# Editing a minibinder against a DUF2849 domain-containing protein

Our target is a DUF2849 domain-containing protein from Pseudomonadota.

Target sequence: MAQQNHGPQMLTANRLRDGDVLYRKGSGWVLALAEGDVYADQASADAALAAAQAETVRNEFVAPYLFEVRVANGVITPVKEREIIRAAGPTVRADLGKQAGMVNV

Starting minibinder: SKSVKEFVQEMIATLWDLIRKIRPGSKNFEEEIEELKEIKRSLSPNGYRVISIIREAIYLMKEFRSGEVSAEEAERELKRLIEEGKELLQ

In silico complex, binder last:
Amino acid sequence: MAQQNHGPQMLTANRLRDGDVLYRKGSGWVLALAEGDVYADQASADAALAAAQAETVRNEFVAPYLFEVRVANGVITPVKEREIIRAAGPTVRADLGKQAGMVNV
Amino acid sequence: SKSVKEFVQEMIATLWDLIRKIRPGSKNFEEEIEELKEIKRSLSPNGYRVISIIREAIYLMKEFRSGEVSAEEAERELKRLIEEGKELLQ
């Protein structure tokens, strides 16, 4: 029973080998927040989370969870500061930002 | 119910989140500390090795907050604890 409609949500986890922040896209992962899937309703968000949780047995990524975002003018912004910090994440080169595209986990 | 290995995975993720906060010098990591405490409570009295790692991490963050250890030293120690956690997954 839903107590309240959440706003749009995304799914994140940490890659086990190096701790990089991952965002769910399809059945895979991307490093850039802007490339991740945004789930508009709770049913699709919950289904994505359950699928990712089942995959953690492979020890490739850990601790998947949903978080709220705002989408305005095509820009995705996490609601909580913790998630903003995670999205900004360090890279191997500070001047490159996060790498685009699907990643190996 | 959550297994010990699932708790280890959550602990490792939280330790990485601590690193992300201390690199720029933030001392605002209360959420991460509470997550570690919840894992410890959920495992107690079992999971001695996981609980030990968590206690070291919490103490280390107190030392970082007080200025007794640098961000660089704290990150190095958190990475060591992450590697100990990974050994528990094998």

Every structure and outcome here comes from a prediction model, and real binding may differ.

## Ala13Ser and Leu89Val

In terms of predicted binding, Ala13Ser with Leu89Val is a large step backward from the incumbent, our best design so far, which for now is the starting one. Ala13, in the binder's first helix, rests against target Asn14, while Leu89, in its fourth, meets target Leu16 and Asn59. With a polar serine and a shorter valine, no reliable complex emerges, and we cannot tell which edit is responsible.

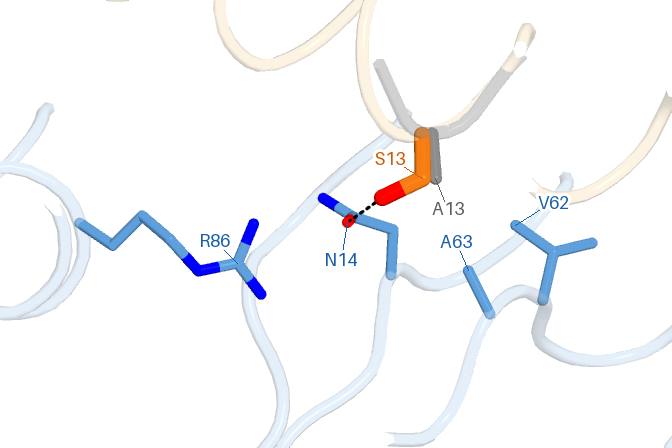
Ala13Ser near target Asn14, Val62, Ala63 and Arg86, with the old side chain gray, the new one orange and target residues blue. Dashes in these pictures mark polar contacts in a single prediction; the text counts only contacts that most of the models share.

## Gln9Val and Arg20Asn

The variant carrying Gln9Val and Arg20Asn is predicted to associate far less readily than the incumbent. Both sit in the first helix. Gln9 hydrogen-bonds to target Asn59 and the Thr56 backbone, and leans on Val62. Arg20 bonds to the backbone of target Gly19 and touches Val21. Valine cannot make glutamine's bonds, and asparagine lacks arginine's reach, so either could explain why the binder finds no convincing position.

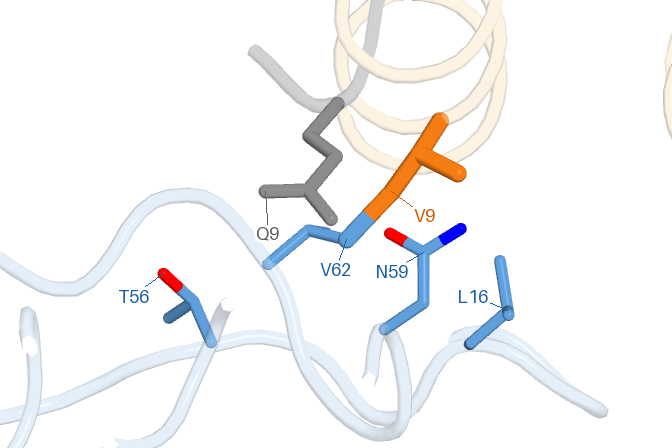
Gln9Val with target Leu16, Thr56, Asn59 and Val62.

## Asp17Asn and Arg65Leu

Here we examine Asp17Asn with Arg65Leu. Predicted binding is essentially unaffected. Asp17, in the first helix, forms salt bridges with Arg82 and Arg86 on a target helix, whereas neutral asparagine hydrogen-bonds to Arg86. Position 65, in the binder's third helix, makes no lasting contact either way. Binder Glu32 also loses its bridge to target Arg82. We keep the incumbent.

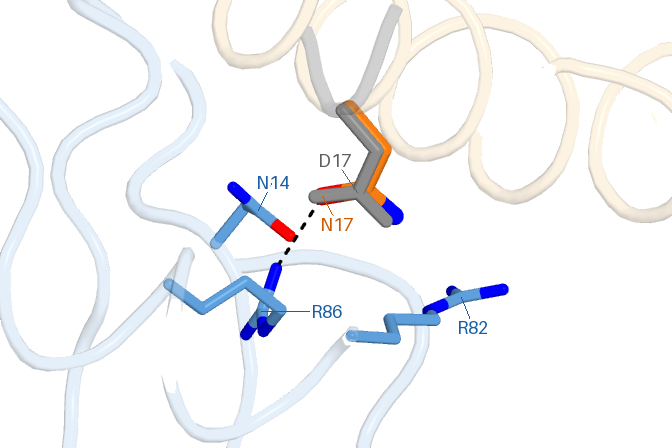
Asp17Asn with target Asn14, Arg82 and Arg86.

## Glu31Leu

For binding, Glu31Leu is a predicted step down from the incumbent. Glu31, in the second helix, only grazes target Arg82, and leucine makes no steady contact. Yet the binder's neighboring Glu32 loses its salt bridge to that arginine. Perhaps even a loosely placed acid helps hold this helix against a positive patch.

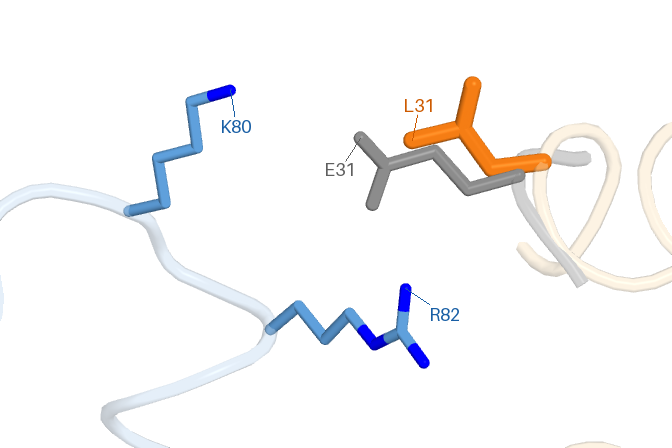
Glu31Leu with target Lys80 and Arg82.

## Asp17Asn

The variant with Asp17Asn alone is expected to associate more readily, and becomes the incumbent. Again the salt bridges to target Arg82 and Arg86 give way to a hydrogen bond with Arg86, but now binder Glu32 keeps its bridge. Why should that trade help? Possibly an amide costs less to strip of water than a carboxylate. The comparison also suggests that Arg65Leu masked this gain earlier.

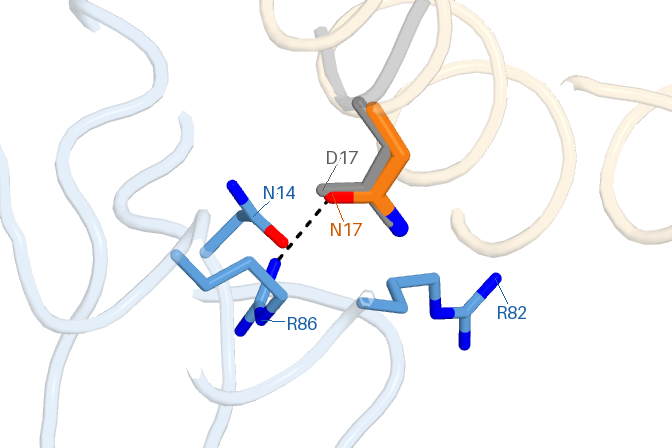
Asp17Asn beside target Asn14, Arg82 and Arg86.

## Arg20Glu and Lys86Glu

Next come Arg20Glu and Lys86Glu. Predicted binding is sharply diminished, with no dependable pose. Binder Arg20 lies uncomfortably near the positive target Arg86, so an acid might seem suitable, though it forfeits the bond to target Gly19. Binder Lys86, in the fourth helix, hydrogen-bonds to the backbone of target Leu16 and Arg17. This variant cannot separate the two charge reversals.

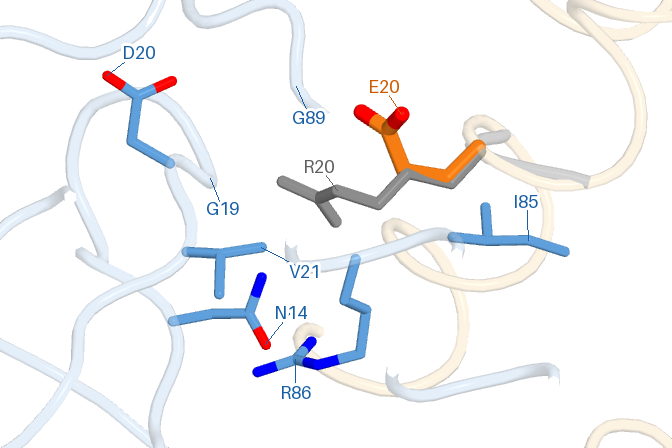
Arg20Glu, with the variant laid onto the earlier design's pose, near target Gly19, Asp20, Val21 and Arg86.

## Glu35Lys

In terms of computed binding, Glu35Lys falls far behind the incumbent. Glu35, in the second helix, forms a salt bridge with target Arg82. Lysine would turn that attraction into repulsion, which probably explains why the model cannot settle on a complex.

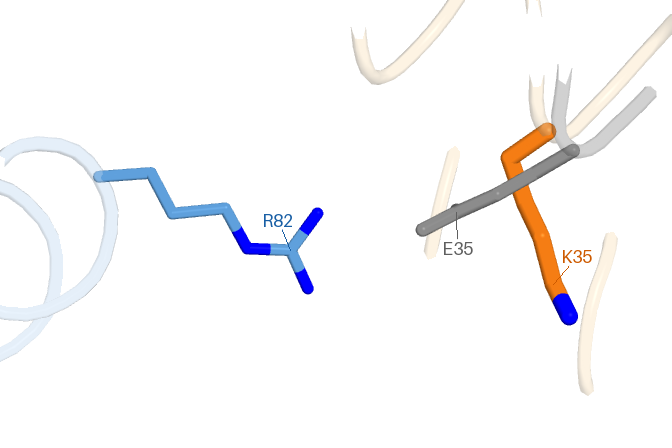
Glu35Lys with target Arg82.

## Lys86Glu

The Lys86Glu variant is predicted to associate much less readily, so this edit alone suffices to lose a credible pose. The binder's lysine lies along the target loop at Leu16 and Arg17, donating hydrogen bonds to its backbone. Glutamate cannot donate to backbone carbonyls, which likely matters more than any attraction to that arginine. The effect of Arg20Glu remains unknown.

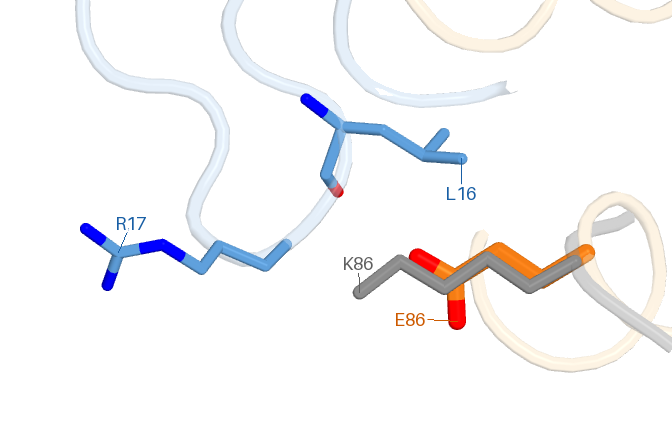
Lys86Glu with target Leu16 and Arg17.

## Glu31Lys

Now consider Glu31Lys. Expected binding is greatly reduced, and the binder no longer docks with any certainty. In the incumbent, Glu31 rests against target Arg82. Removing the acid with leucine was already costly, and a positive charge plausibly adds repulsion to that loss.

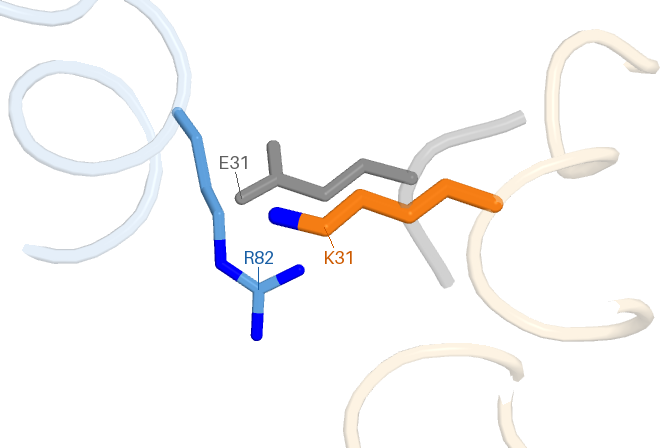
Glu31Lys with target Arg82.

## Arg20Ile

In predicted binding, Arg20Ile is a large improvement, and we carry it forward. The binder's arginine bonds to the backbone of target Gly19 and touches Val21, but crowds the like charge of target Arg86. Isoleucine gives up the Gly19 and Val21 contacts and simply lies against Arg86. Nonpolar contact without repulsion seems worth more than the hydrogen bond. Asparagine also removed the charge, but Gln9Val obscured its effect.

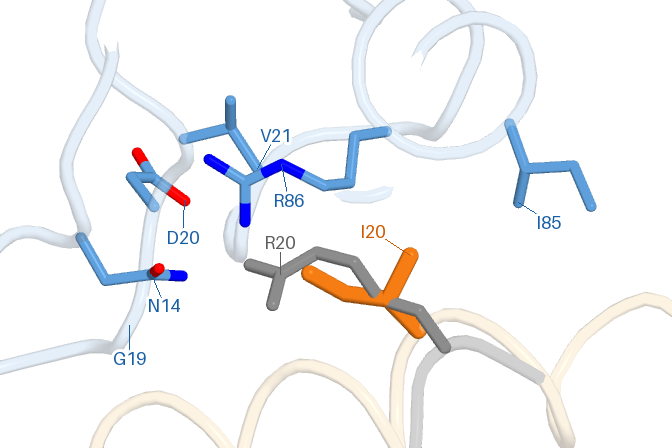
Arg20Ile with target Gly19, Asp20, Val21, Ile85 and Arg86.

## Glu31Asp and Glu32Gln

The variant combining Glu31Asp and Glu32Gln is modelled as associating far less readily than the incumbent. The shorter aspartate loses a faint contact with target Arg82, and neutral glutamine merely brushes that arginine where Glu32 formed a salt bridge. Binder Lys21 and Arg23 gain contacts with target Ile85 and Pro90, respectively, but these apparently cannot make up for a weakened acidic cluster. Neither edit is isolated here.

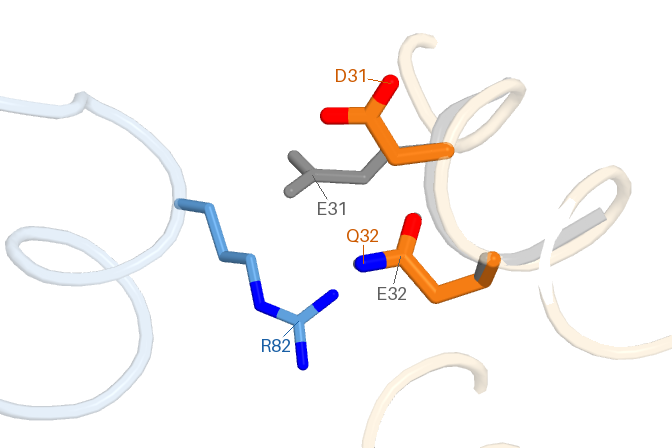
Glu32Gln and Glu31Asp with target Arg82.

## Trp16Leu

We turn to Trp16Leu. Predicted binding is diminished. The tryptophan, in the first helix, covers target Asp18 and Gly19, while leucine touches Asn14 and Gly19. Glycine leaves the target's backbone exposed, and a flat ring may cover that surface better than a smaller, branched side chain.

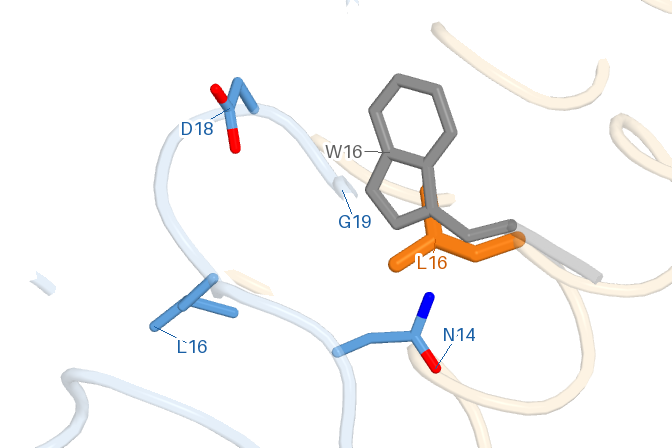
Trp16Leu with target Asn14, Leu16, Asp18 and Gly19.

## Pro24Ala and Leu89Asn

For computed binding, Pro24Ala with Leu89Asn is a step forward, giving us a new incumbent. Pro24, in the first helix, has no steady target contact, while alanine just reaches target Ile85 and Thr91. Leu89 touches target Leu16, whereas asparagine hydrogen-bonds to target Asn59, as binder Lys5 now does too. The polar contacts may help, or alanine may suit the helix better, and we cannot divide the credit.

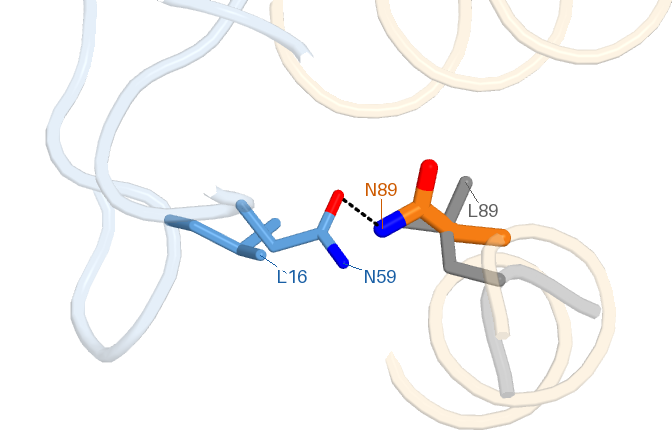
Leu89Asn with target Leu16 and Asn59.

## Glu31Arg

The Glu31Arg variant is expected to associate far less readily than the incumbent. Like the glutamate, the new arginine lies against target Arg82, but now positive faces positive. Together with leucine and lysine, this suggests that the charge at position 31 matters more than the contact itself.

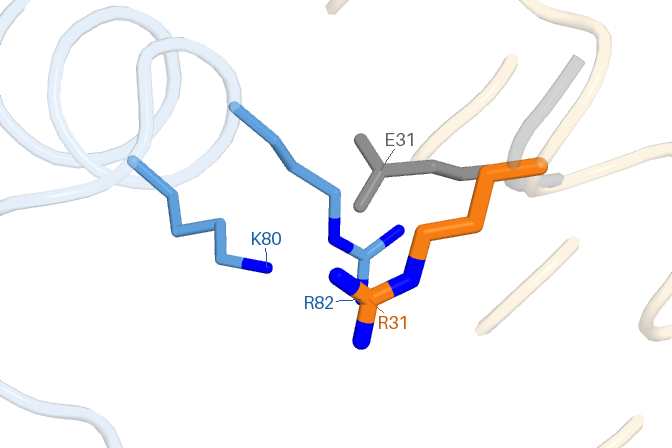
Glu31Arg with target Lys80 and Arg82.

## Trp16Phe

Here the edit is Trp16Phe. Predicted binding is about unchanged, so tryptophan stays. Phenylalanine keeps the contacts with target Asp18 and Gly19 and adds Asn14 and Leu16. Binder Arg23 reaches target Pro90, while binder Ala13 leaves target Asn14. Since phenylalanine holds up where leucine does not, an aromatic face appears to be what counts.

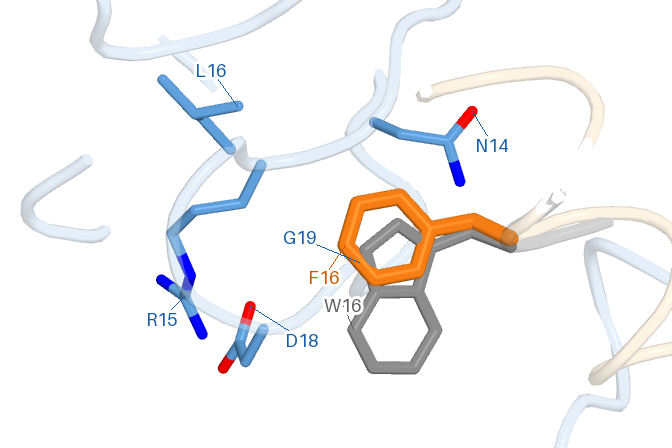
Trp16Phe with target Asn14, Arg15, Leu16, Asp18 and Gly19.

## Asn17Glu

In terms of predicted binding, Asn17Glu is a step backward. Glutamate replaces asparagine's hydrogen bond to target Arg86 with a salt bridge and touches Arg82, to which binder Glu31 now bridges. But binder Gln9 loses its bond to target Asn59, and binder Ala13 and Lys21 part from target Asn14 and Arg82, respectively. The longer side chain may displace the first helix, though aspartate also trails asparagine, hinting that charge itself is unhelpful here.

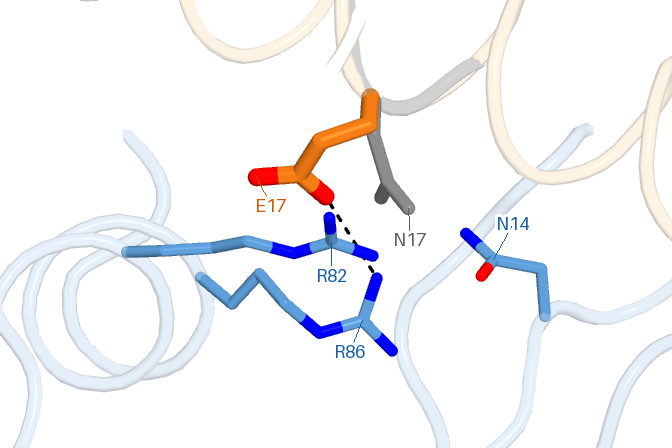
Asn17Glu with target Asn14, Arg82 and Arg86.

## What this target wants

The best design overall carries Asp17Asn, Arg20Ile, Pro24Ala and Leu89Asn. It has a confidently modelled interface and is predicted to bind far better than the start.

Final sequence: SKSVKEFVQEMIATLWNLIIKIRAGSKNFEEEIEELKEIKRSLSPNGYRVISIIREAIYLMKEFRSGEVSAEEAERELKRLIEEGKELNQ

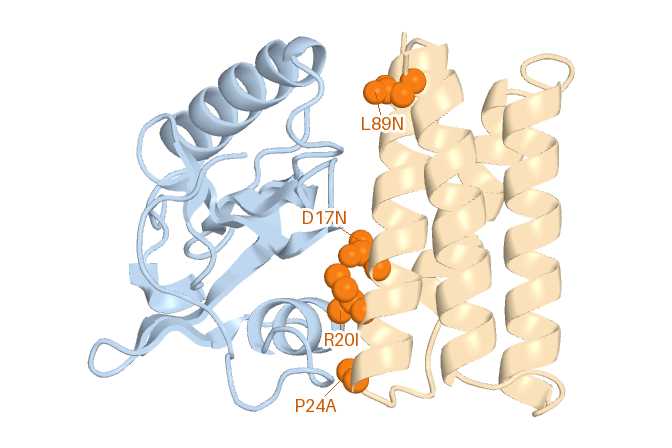
The whole final complex, with the target pale blue, the binder pale orange and side chains that differ from the start as orange spheres.

The predictions favor treating the target's arginines differently. Around its Arg82, they favor the binder's glutamates at 31, 32 and 35, with the evidence for 32 less direct. Near its Arg86, they favor neutral side chains: asparagine at binder position 17 and isoleucine at 20.

Along the target's Leu16 to Gly19 stretch, they favor an aromatic ring at binder position 16 and a hydrogen-bond donor, lysine, at 86. Binder Ile12 and Ala13 supply nonpolar contact with target Leu16 and Asn14, and binder Lys5, Gln9 and Asn89 offer polar partners to target Asn59, although none of these positions is tested alone.

What the predictions disfavor is positive charge at binder positions 20, 31 or 35, an acid at 17 or 86, and leucine at 16 or 31. A salt bridge is no guarantee of a gain, so judge each one by what happens to the rest of the interface.